Binder design review: a bacterial polymerase beta nucleotidyltransferase domain-containing protein

The target is a bacterial polymerase beta nucleotidyltransferase domain-containing protein, possibly just one domain of it.

Target sequence: MDINNAIKILSESGCKEIFLFGSLVNGNFTNKSDIDIAVNGIKANEYFKILGKLIFSLNNSVDLVDLDENSRFVKFLLKKEELIRVA

Starting minibinder sequence: MARRRRRRRRRRRRRRRLPEGAVEEFQEAAAQVAETGDPEEAFGPFFDYLDDGRDELLEEAGDDEEERRLLERLLRTLQRPLRRLKRRAAQ

In silico complex, binder last:
Amino acid sequence: MDINNAIKILSESGCKEIFLFGSLVNGNFTNKSDIDIAVNGIKANEYFKILGKLIFSLNNSVDLVDLDENSRFVKFLLKKEELIRVA
Amino acid sequence: MARRRRRRRRRRRRRRRLPEGAVEEFQEAAAQVAETGDPEEAFGPFFDYLDDGRDELLEEAGDDEEERRLLERLLRTLQRPLRRLKRRAAQ
């Protein structure tokens, strides 16, 4: 199951907290939906390595957001989206 | 043994699965980021290459639905992270 695999990969990569958002939270998730994941506790220079593990291990498309990044997108995510902690 | 290796190498080189080649290229670029700390330098040319050759890559993978899906997923998934990096570099 892609969600369980994603959590395992992210935990093994050293993520401190793992959250889901988007269609997984809104209740419209299918096998063709994107898996929207937000994490903290990773090193910025390891972001793409971790993303690659997800892309090539999962069947669904994935969007990985680094909550430690000081960006407008992260600010919008924290203000506008419901994040559900899963690890 | 050498003859069997040449046949497998020729087949893998000529009919190499596109998702496997893209995986190797992505992983190499990701390792470069870990070494240099510069995502744009590591990924910019790689993603531009994929974007420029997108139609050819999709056509070549079109014989294998699984490969086509993986390639499309790769291209779609990487757009956002790379746009974020390009925006930072352009500032």
């Amino acid at each position: 199951m892609d969600i369980n695999n994603a959590i395992k990969i992210l935990s093994e990569s050293g993520c401190k907290e793992i959250f889901l958002f988007g269609s997984l939270v809104n209740g419209n998730f299918t096998n063709k939906s994107d898996i929207d994941i937000a994490v903290n506790g990773i090193k910025a220079n390891e972001y793409f390595k971790i993303l690659g593990k997800l892309i090539f291990s999962l069947n669904n498309s994935v969007d990985l957001v680094d909550l430690d990044e000081n960006s407008r997108f992260v600010k919008f995510l924290l203000k506008k989206e419901e994040l559900i902690r899963v690890a | 043994m050498a003859r069997r290796r040449r046949r497998r190498r020729r087949r893998r080189r000529r009919r190499r699965r596109l998702p496997e080649g893209a995986v190797e290229e992505f992983q190499e670029a990701a390792a470069q980021v870990a070494e240099t700390g510069d995502p744009e330098e590591a990924f910019g040319p790689f993603f531009d290459y994929l974007d420029d050759g997108r139609d050819e890559l999709l056509e070549e993978a079109g014989d294998d639905e699984e490969e086509r899906r993986l390639l499309e997923r790769l291209l779609r998934t990487l757009q956002r992270p790379l746009r974020r990096l390009k925006r930072r570099a352009a500032q």

All structures and effects on binding described here are computed predictions, not measurements.

The V33K variant's predicted grip on the target is looser than the starting design's. The binder's V33, in helix 1, only grazes target N45, and with lysine there the complex has no reliable pose. A long, charged side chain may fit poorly here, but so light a contact explains little.

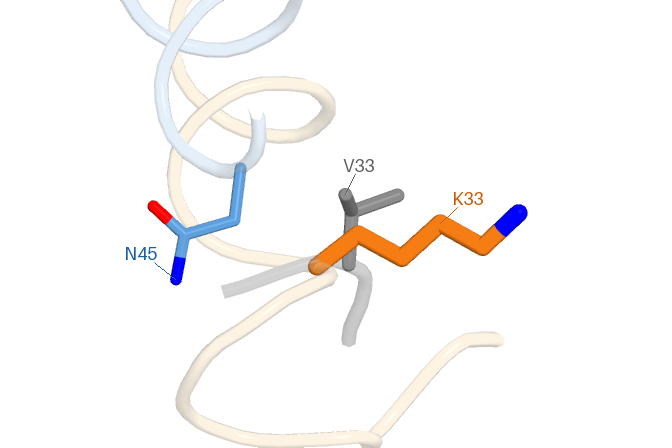
V33K near target N45, with the variant laid onto the earlier pose, the old side chain in gray, the new one in orange and the target in blue. In every panel, a dashed line is a polar contact in that particular model; a bond that most other predictions lack is treated as absent in the text.

With R73L and L82M in place, predicted binding stays about level. In the binder's helix 3, R73 hydrogen-bonds to the backbone of target L58 and N59, while L82 rests on target F48. Leucine cannot make those bonds, whereas methionine keeps position 82 hydrophobic. The variant's placement is uncertain, so its contacts are unknown and neither swap is kept.

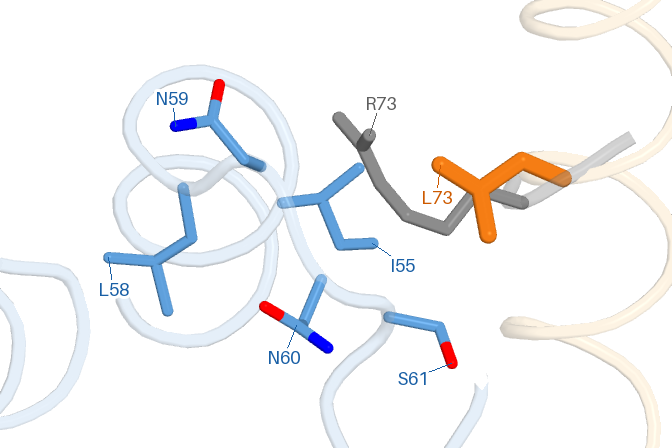
R73L beside target I55, L58, N59, N60 and S61.

The binder is altered by L70V, and its modelled grip is essentially kept as it was. Neither side chain at this helix 3 position touches the target consistently, which probably explains why shortening it matters little. The starting sequence remains the working design.

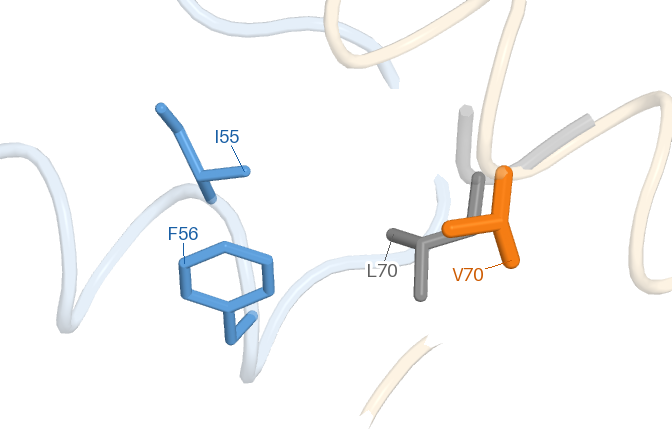
L70V with target I55 and F56.

Versus the working design, F26A with L78K is predicted to bind worse. The binder's F26, in helix 1, lies across target F48, G52 and F56, and its L78, in helix 3, meets target I55. One swap removes a ring from this hydrophobic surface and the other brings a charge to it. Either could account for the loss, and no dependable pose emerges.

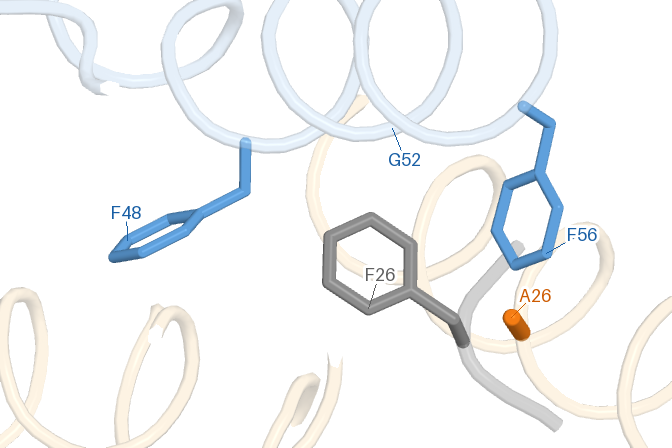
F26A with target F48, G52 and F56.

If A34G and F43R were made, binding would probably be compromised. The binder's A34, in helix 1, just brushes target N45, while its F43, in helix 2, sits against target F48. Glycine can destabilize a helix, and arginine replaces a nonpolar ring with a charged group. The model cannot place this variant with confidence, and the two effects cannot be separated.

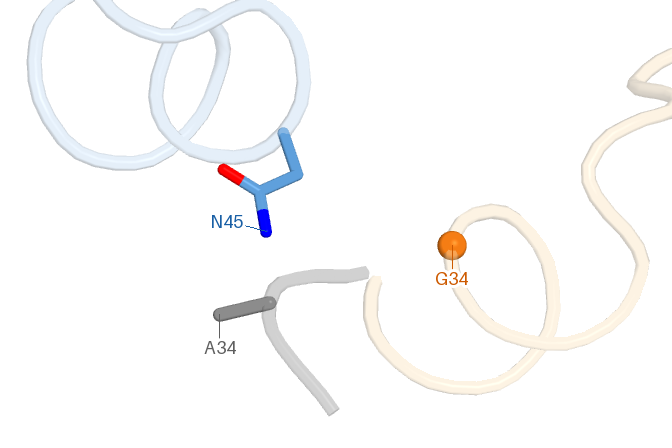
A34G near target N45, with the variant laid onto the earlier pose.

The variant carrying F43S and R84M has a looser predicted grip than the working design. Serine is too small to replace the binder's F43 against target F48, and methionine removes the charge of R84, which lies on target F73 from helix 3. The pose is again unresolved. The loss of the ring at 43 is a plausible cause, though it is not isolated.

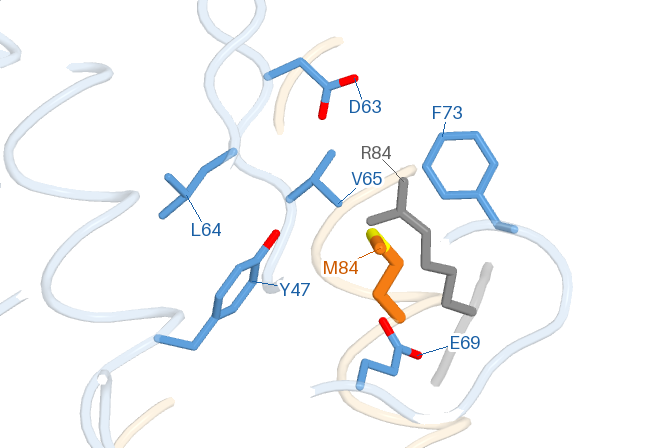
R84M among target Y47, D63, L64, V65, E69 and F73.

With L85M and R88K in place, computed binding holds roughly steady. Both lie late in the binder's helix 3. Methionine takes over leucine's contact with target F48, while lysine fails to keep arginine's salt bridge to target E69. That bridge appears dispensable in this pairing, and the working design is unchanged.

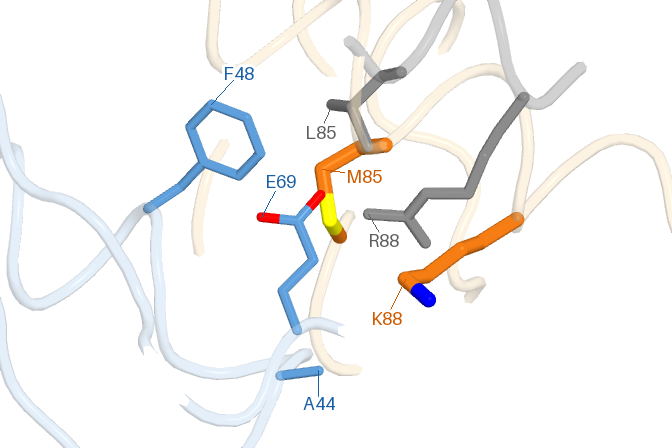
L85M and R88K with target A44, F48 and E69.

The binder is altered by L78V and P81S, and its predicted grip is thereby tightened. In helix 3, the shorter V78 gives up leucine's contact with target I55. Proline at 81 touched target L51, whereas serine hydrogen-bonds to target Y47 and nestles against Y47 and F48. Elsewhere, binder L18 reaches target F56, T77 reaches target L51, and R88 settles against target E69. The gain may come from the new bond or from a better seating of the helix, so neither swap earns sole credit. This becomes the working design.

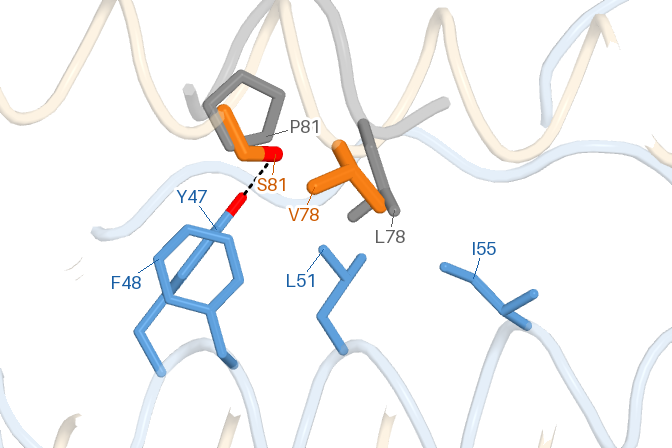
P81S and L78V with target Y47, F48, L51 and I55.

Versus the new working design, A34E with R80E is predicted to bind about equally well. The binder's E34 forms a salt bridge with target K49 and a backbone hydrogen bond to N45, but also comes near the like-charged E46. Reversing the charge at 80, in helix 3, forfeits salt bridges to target D34 and D63, while binder R84 gains a bond to the backbone of target L64. Gains and losses may cancel, and the pair is set aside.

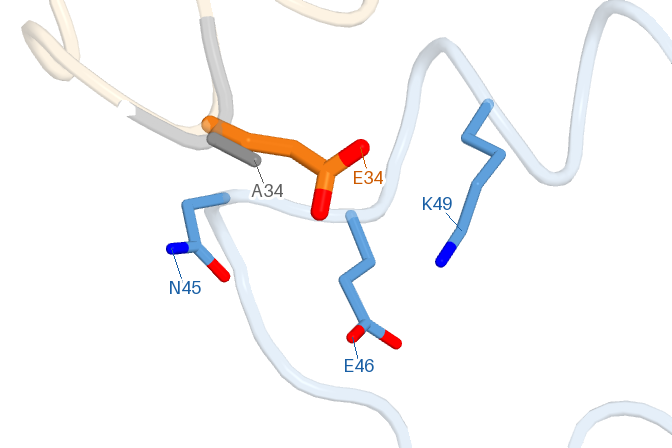
A34E with target N45, E46 and K49.

If A34V and L82F were made, binding would be expected to suffer. Valine at 34 loses alanine's faint contact with target N45. Phenylalanine at 82 lies on target I55 instead of F48, and the binder adopts a different pose. The ring may be too bulky for leucine's place, although the valine could also contribute.

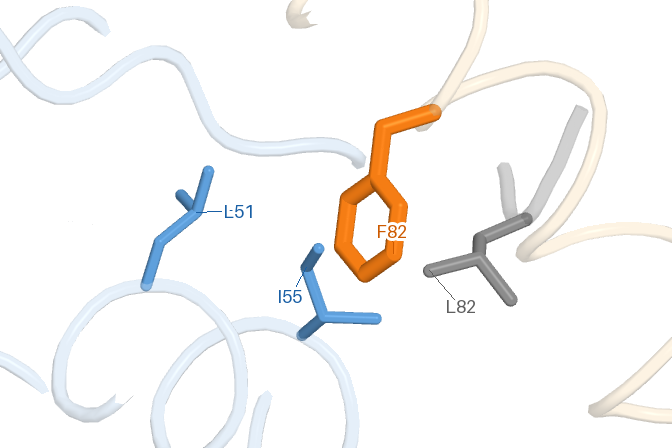
L82F with target L51 and I55, the old binder laid onto the new pose.

The F43M and L82V variant is predicted to hold the target less tightly. The binder's M43 still touches target F48, but V82 no longer does. A flexible chain in place of a ring and a shortened neighbor probably cover F48 less well, even though both remain hydrophobic.

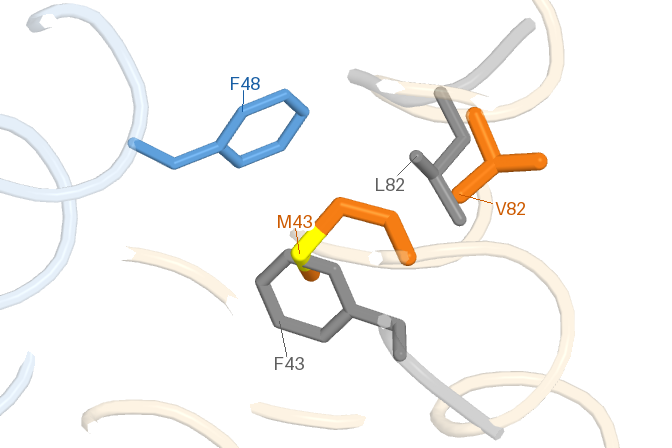
F43M and L82V around target F48.

With R73H in place, modelled binding is about level. In the working design, the binder's R73 touches and hydrogen-bonds to target S61. Histidine lies against S61 and V62 and bonds to the V62 backbone instead. This looks like an even exchange, and arginine stays.

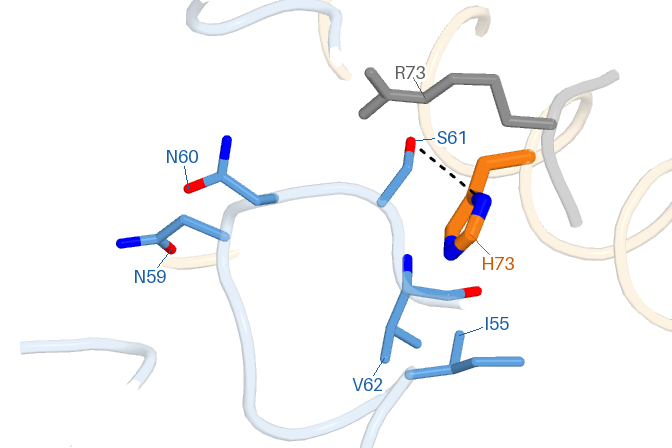
R73H with target I55, N59, N60, S61 and V62.

Altering the binder by R73A leaves its predicted grip much as it was. Alanine makes no lasting contact, the pose shifts, and binder R88 stops lying against target E69. Since leucine, histidine and alanine all appear in neutral variants, position 73 seems to contribute little. The swap is not carried forward.

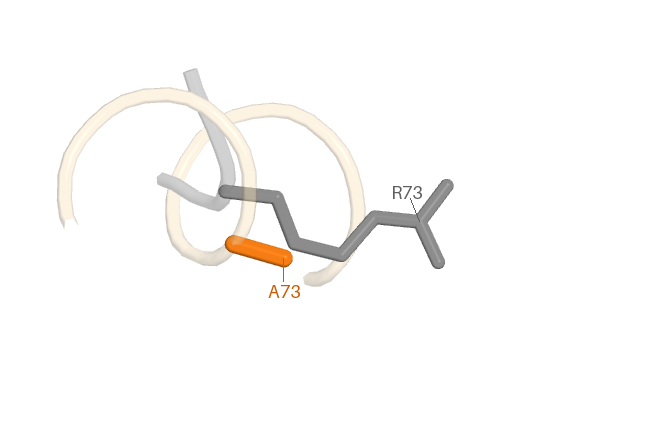
R73A, with the old binder laid onto the new pose and no target residue close enough to draw.

Versus the working design, F43Y is predicted to bind far worse. The swap adds only a hydroxyl to the binder ring that meets target F48, yet no trustworthy pose remains. The site may have neither room nor a bonding partner for a polar tip. Together with the arginine, serine and methionine variants, this suggests a specific need for phenylalanine.

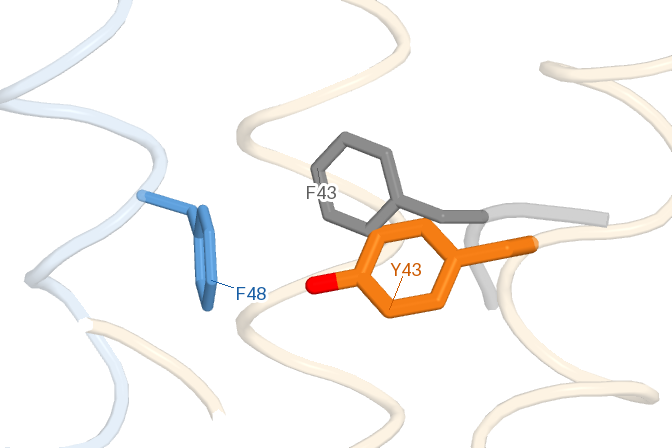
F43Y beside target F48, with the variant laid onto the earlier pose.

If F26Y were made, binding would probably be improved. The binder's Y26 keeps phenylalanine's contacts with target F48, G52, I55 and F56 and adds hydrogen bonds to the backbone of F48 and G52. Glycine has no side chain, which likely lets the hydroxyl approach the target helix closely. Unlike at 43, the polar group has evident partners here. F26Y joins the working design.

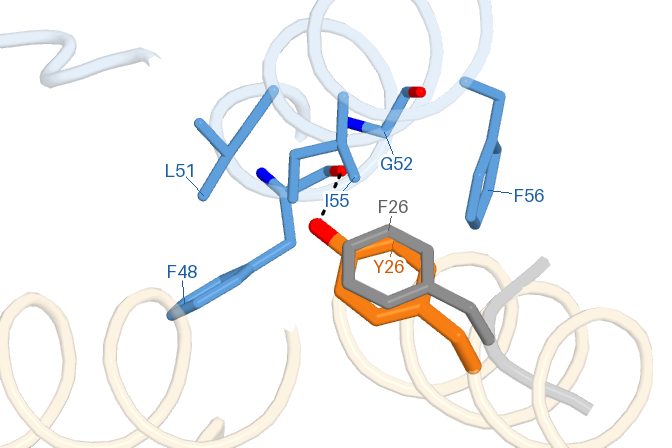
F26Y with target F48, L51, G52, I55 and F56.

The T77D and S81P variant's predicted grip is tighter than that of the working design. The binder's T77, in helix 3, rested on target L51 and I55. Aspartate keeps I55 and reaches S61 and V62, hydrogen-bonding to S61 and to the V62 backbone at the start of a target strand. The restored proline at 81 loses serine's bond to target Y47 but still lies on Y47 and F48.

Other contacts rearrange as well. Binder A22 and L74 meet target F56 as L18 leaves it, and R73 bonds to the backbone of target I55. Binder Y26 loses touch with I55, and A34 loses a backbone bond to target N45. The aspartate's new bonds are a plausible source of the gain, but it is not tested alone. Both swaps enter the working design.

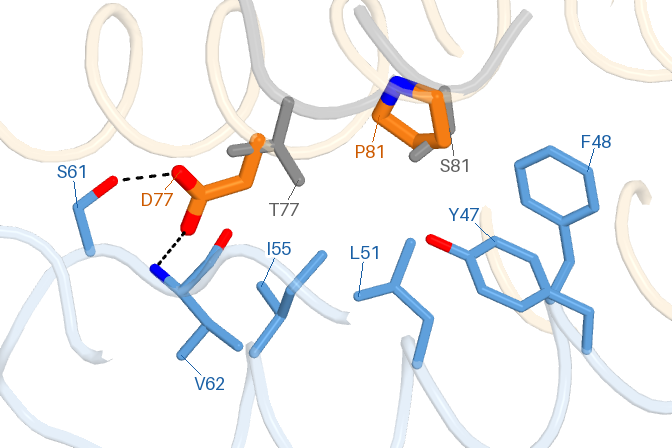
T77D and S81P with target Y47, F48, L51, I55, S61 and V62.

With A22V and A30E in place, predicted binding falls sharply. Both are in the binder's helix 1, where V22 keeps alanine's contact with target F56. E30 touches target K49 instead of F48, without forming a salt bridge. Binder V33 also loses F48, while L74 gains target I55. Glutamate may pry the helix away from F48, though crowding by the valine cannot be excluded.

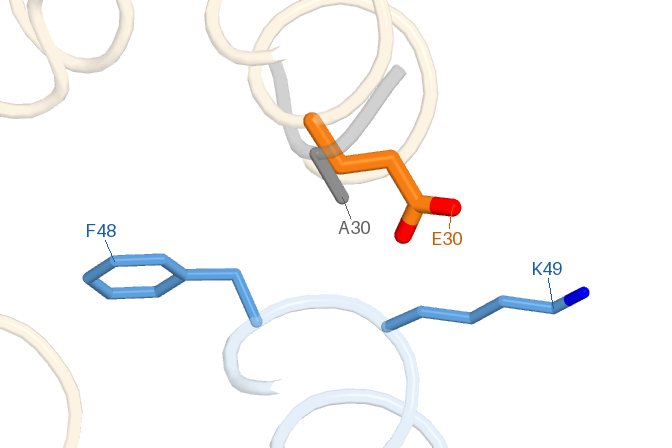
A30E with target F48 and K49.

The binder is altered by P19L and Q27E, and its computed grip is greatly loosened. Neither helix 1 position has a steady target contact before or after, yet the binder takes a different pose. The contacts do not explain this loss.

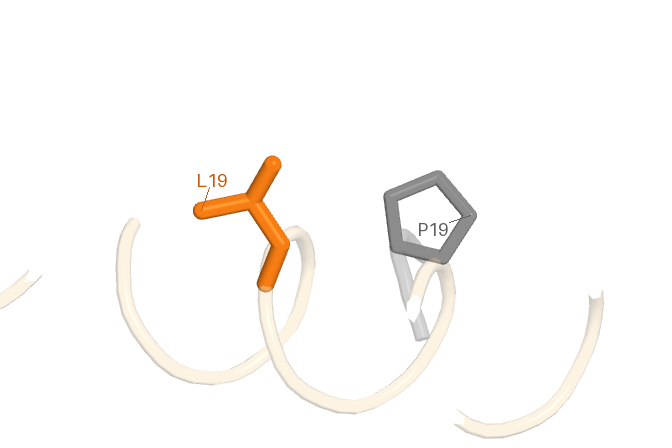
P19L from the paired variant, with the old binder laid onto the new pose and no target residue close enough to draw.

Versus the working design, P19L alone is predicted to bind about equally well. The binder's L19 stays clear of the target, although the pose shifts. The preceding loss therefore points to Q27E, alone or in combination with P19L. The working design keeps its proline.

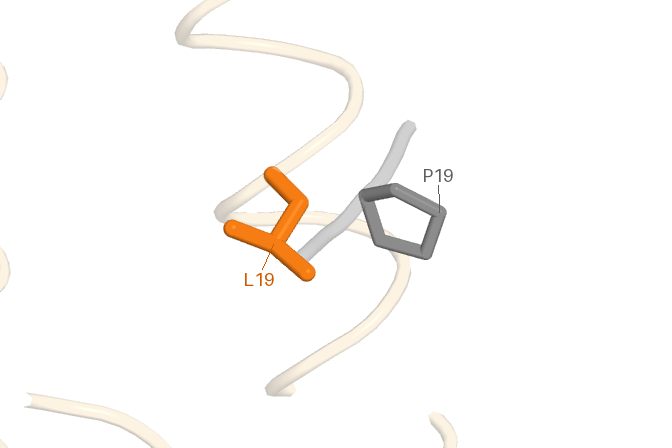
P19L alone, with the old binder laid onto the new pose and no target residue close enough to draw.

The best design overall is the one reached with T77D and S81P. It differs from the start by F26Y, T77D and L78V, has a confidently modelled interface, and is predicted to bind far better.

Final sequence: MARRRRRRRRRRRRRRRLPEGAVEEYQEAAAQVAETGDPEEAFGPFFDYLDDGRDELLEEAGDDEEERRLLERLLRDVQRPLRRLKRRAAQ

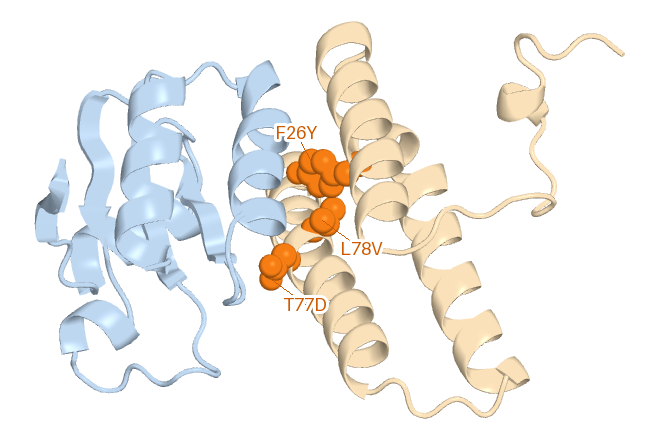
The whole final complex, with the target in pale blue, the binder in pale orange and side chains that differ from the start as orange spheres.

The predictions favor a binder that closely surrounds target F48 and covers the helical face running through G52, I55 and F56. On this scaffold, that means phenylalanine at 43 and tyrosine at 26, whose hydroxyl reaches the target backbone. Small residues at 22 and 30, valine at 33, and leucine or perhaps methionine at 82 and 85 complete the nonpolar surface. Next to it, the best design pairs P81 on target Y47 and F48 with D77 bonding to target S61 and V62. Binder R80, R84 and R88 meet the target's acidic D34, D63 and E69, though the bridges from 80 and 88 can be lost in neutral variants. Positions 19, 70 and 73 appear tolerant.

The predictions argue against a hydroxyl on the ring at 43 and against lysine at 33. Less certainly, because the swaps come in pairs, they also disfavor removing the ring at 26 or 43, a shorter or bulkier residue at 82, lysine at 78, and glutamate at 27 or 30. Polar groups near F48 seem to help only where the target offers them a partner.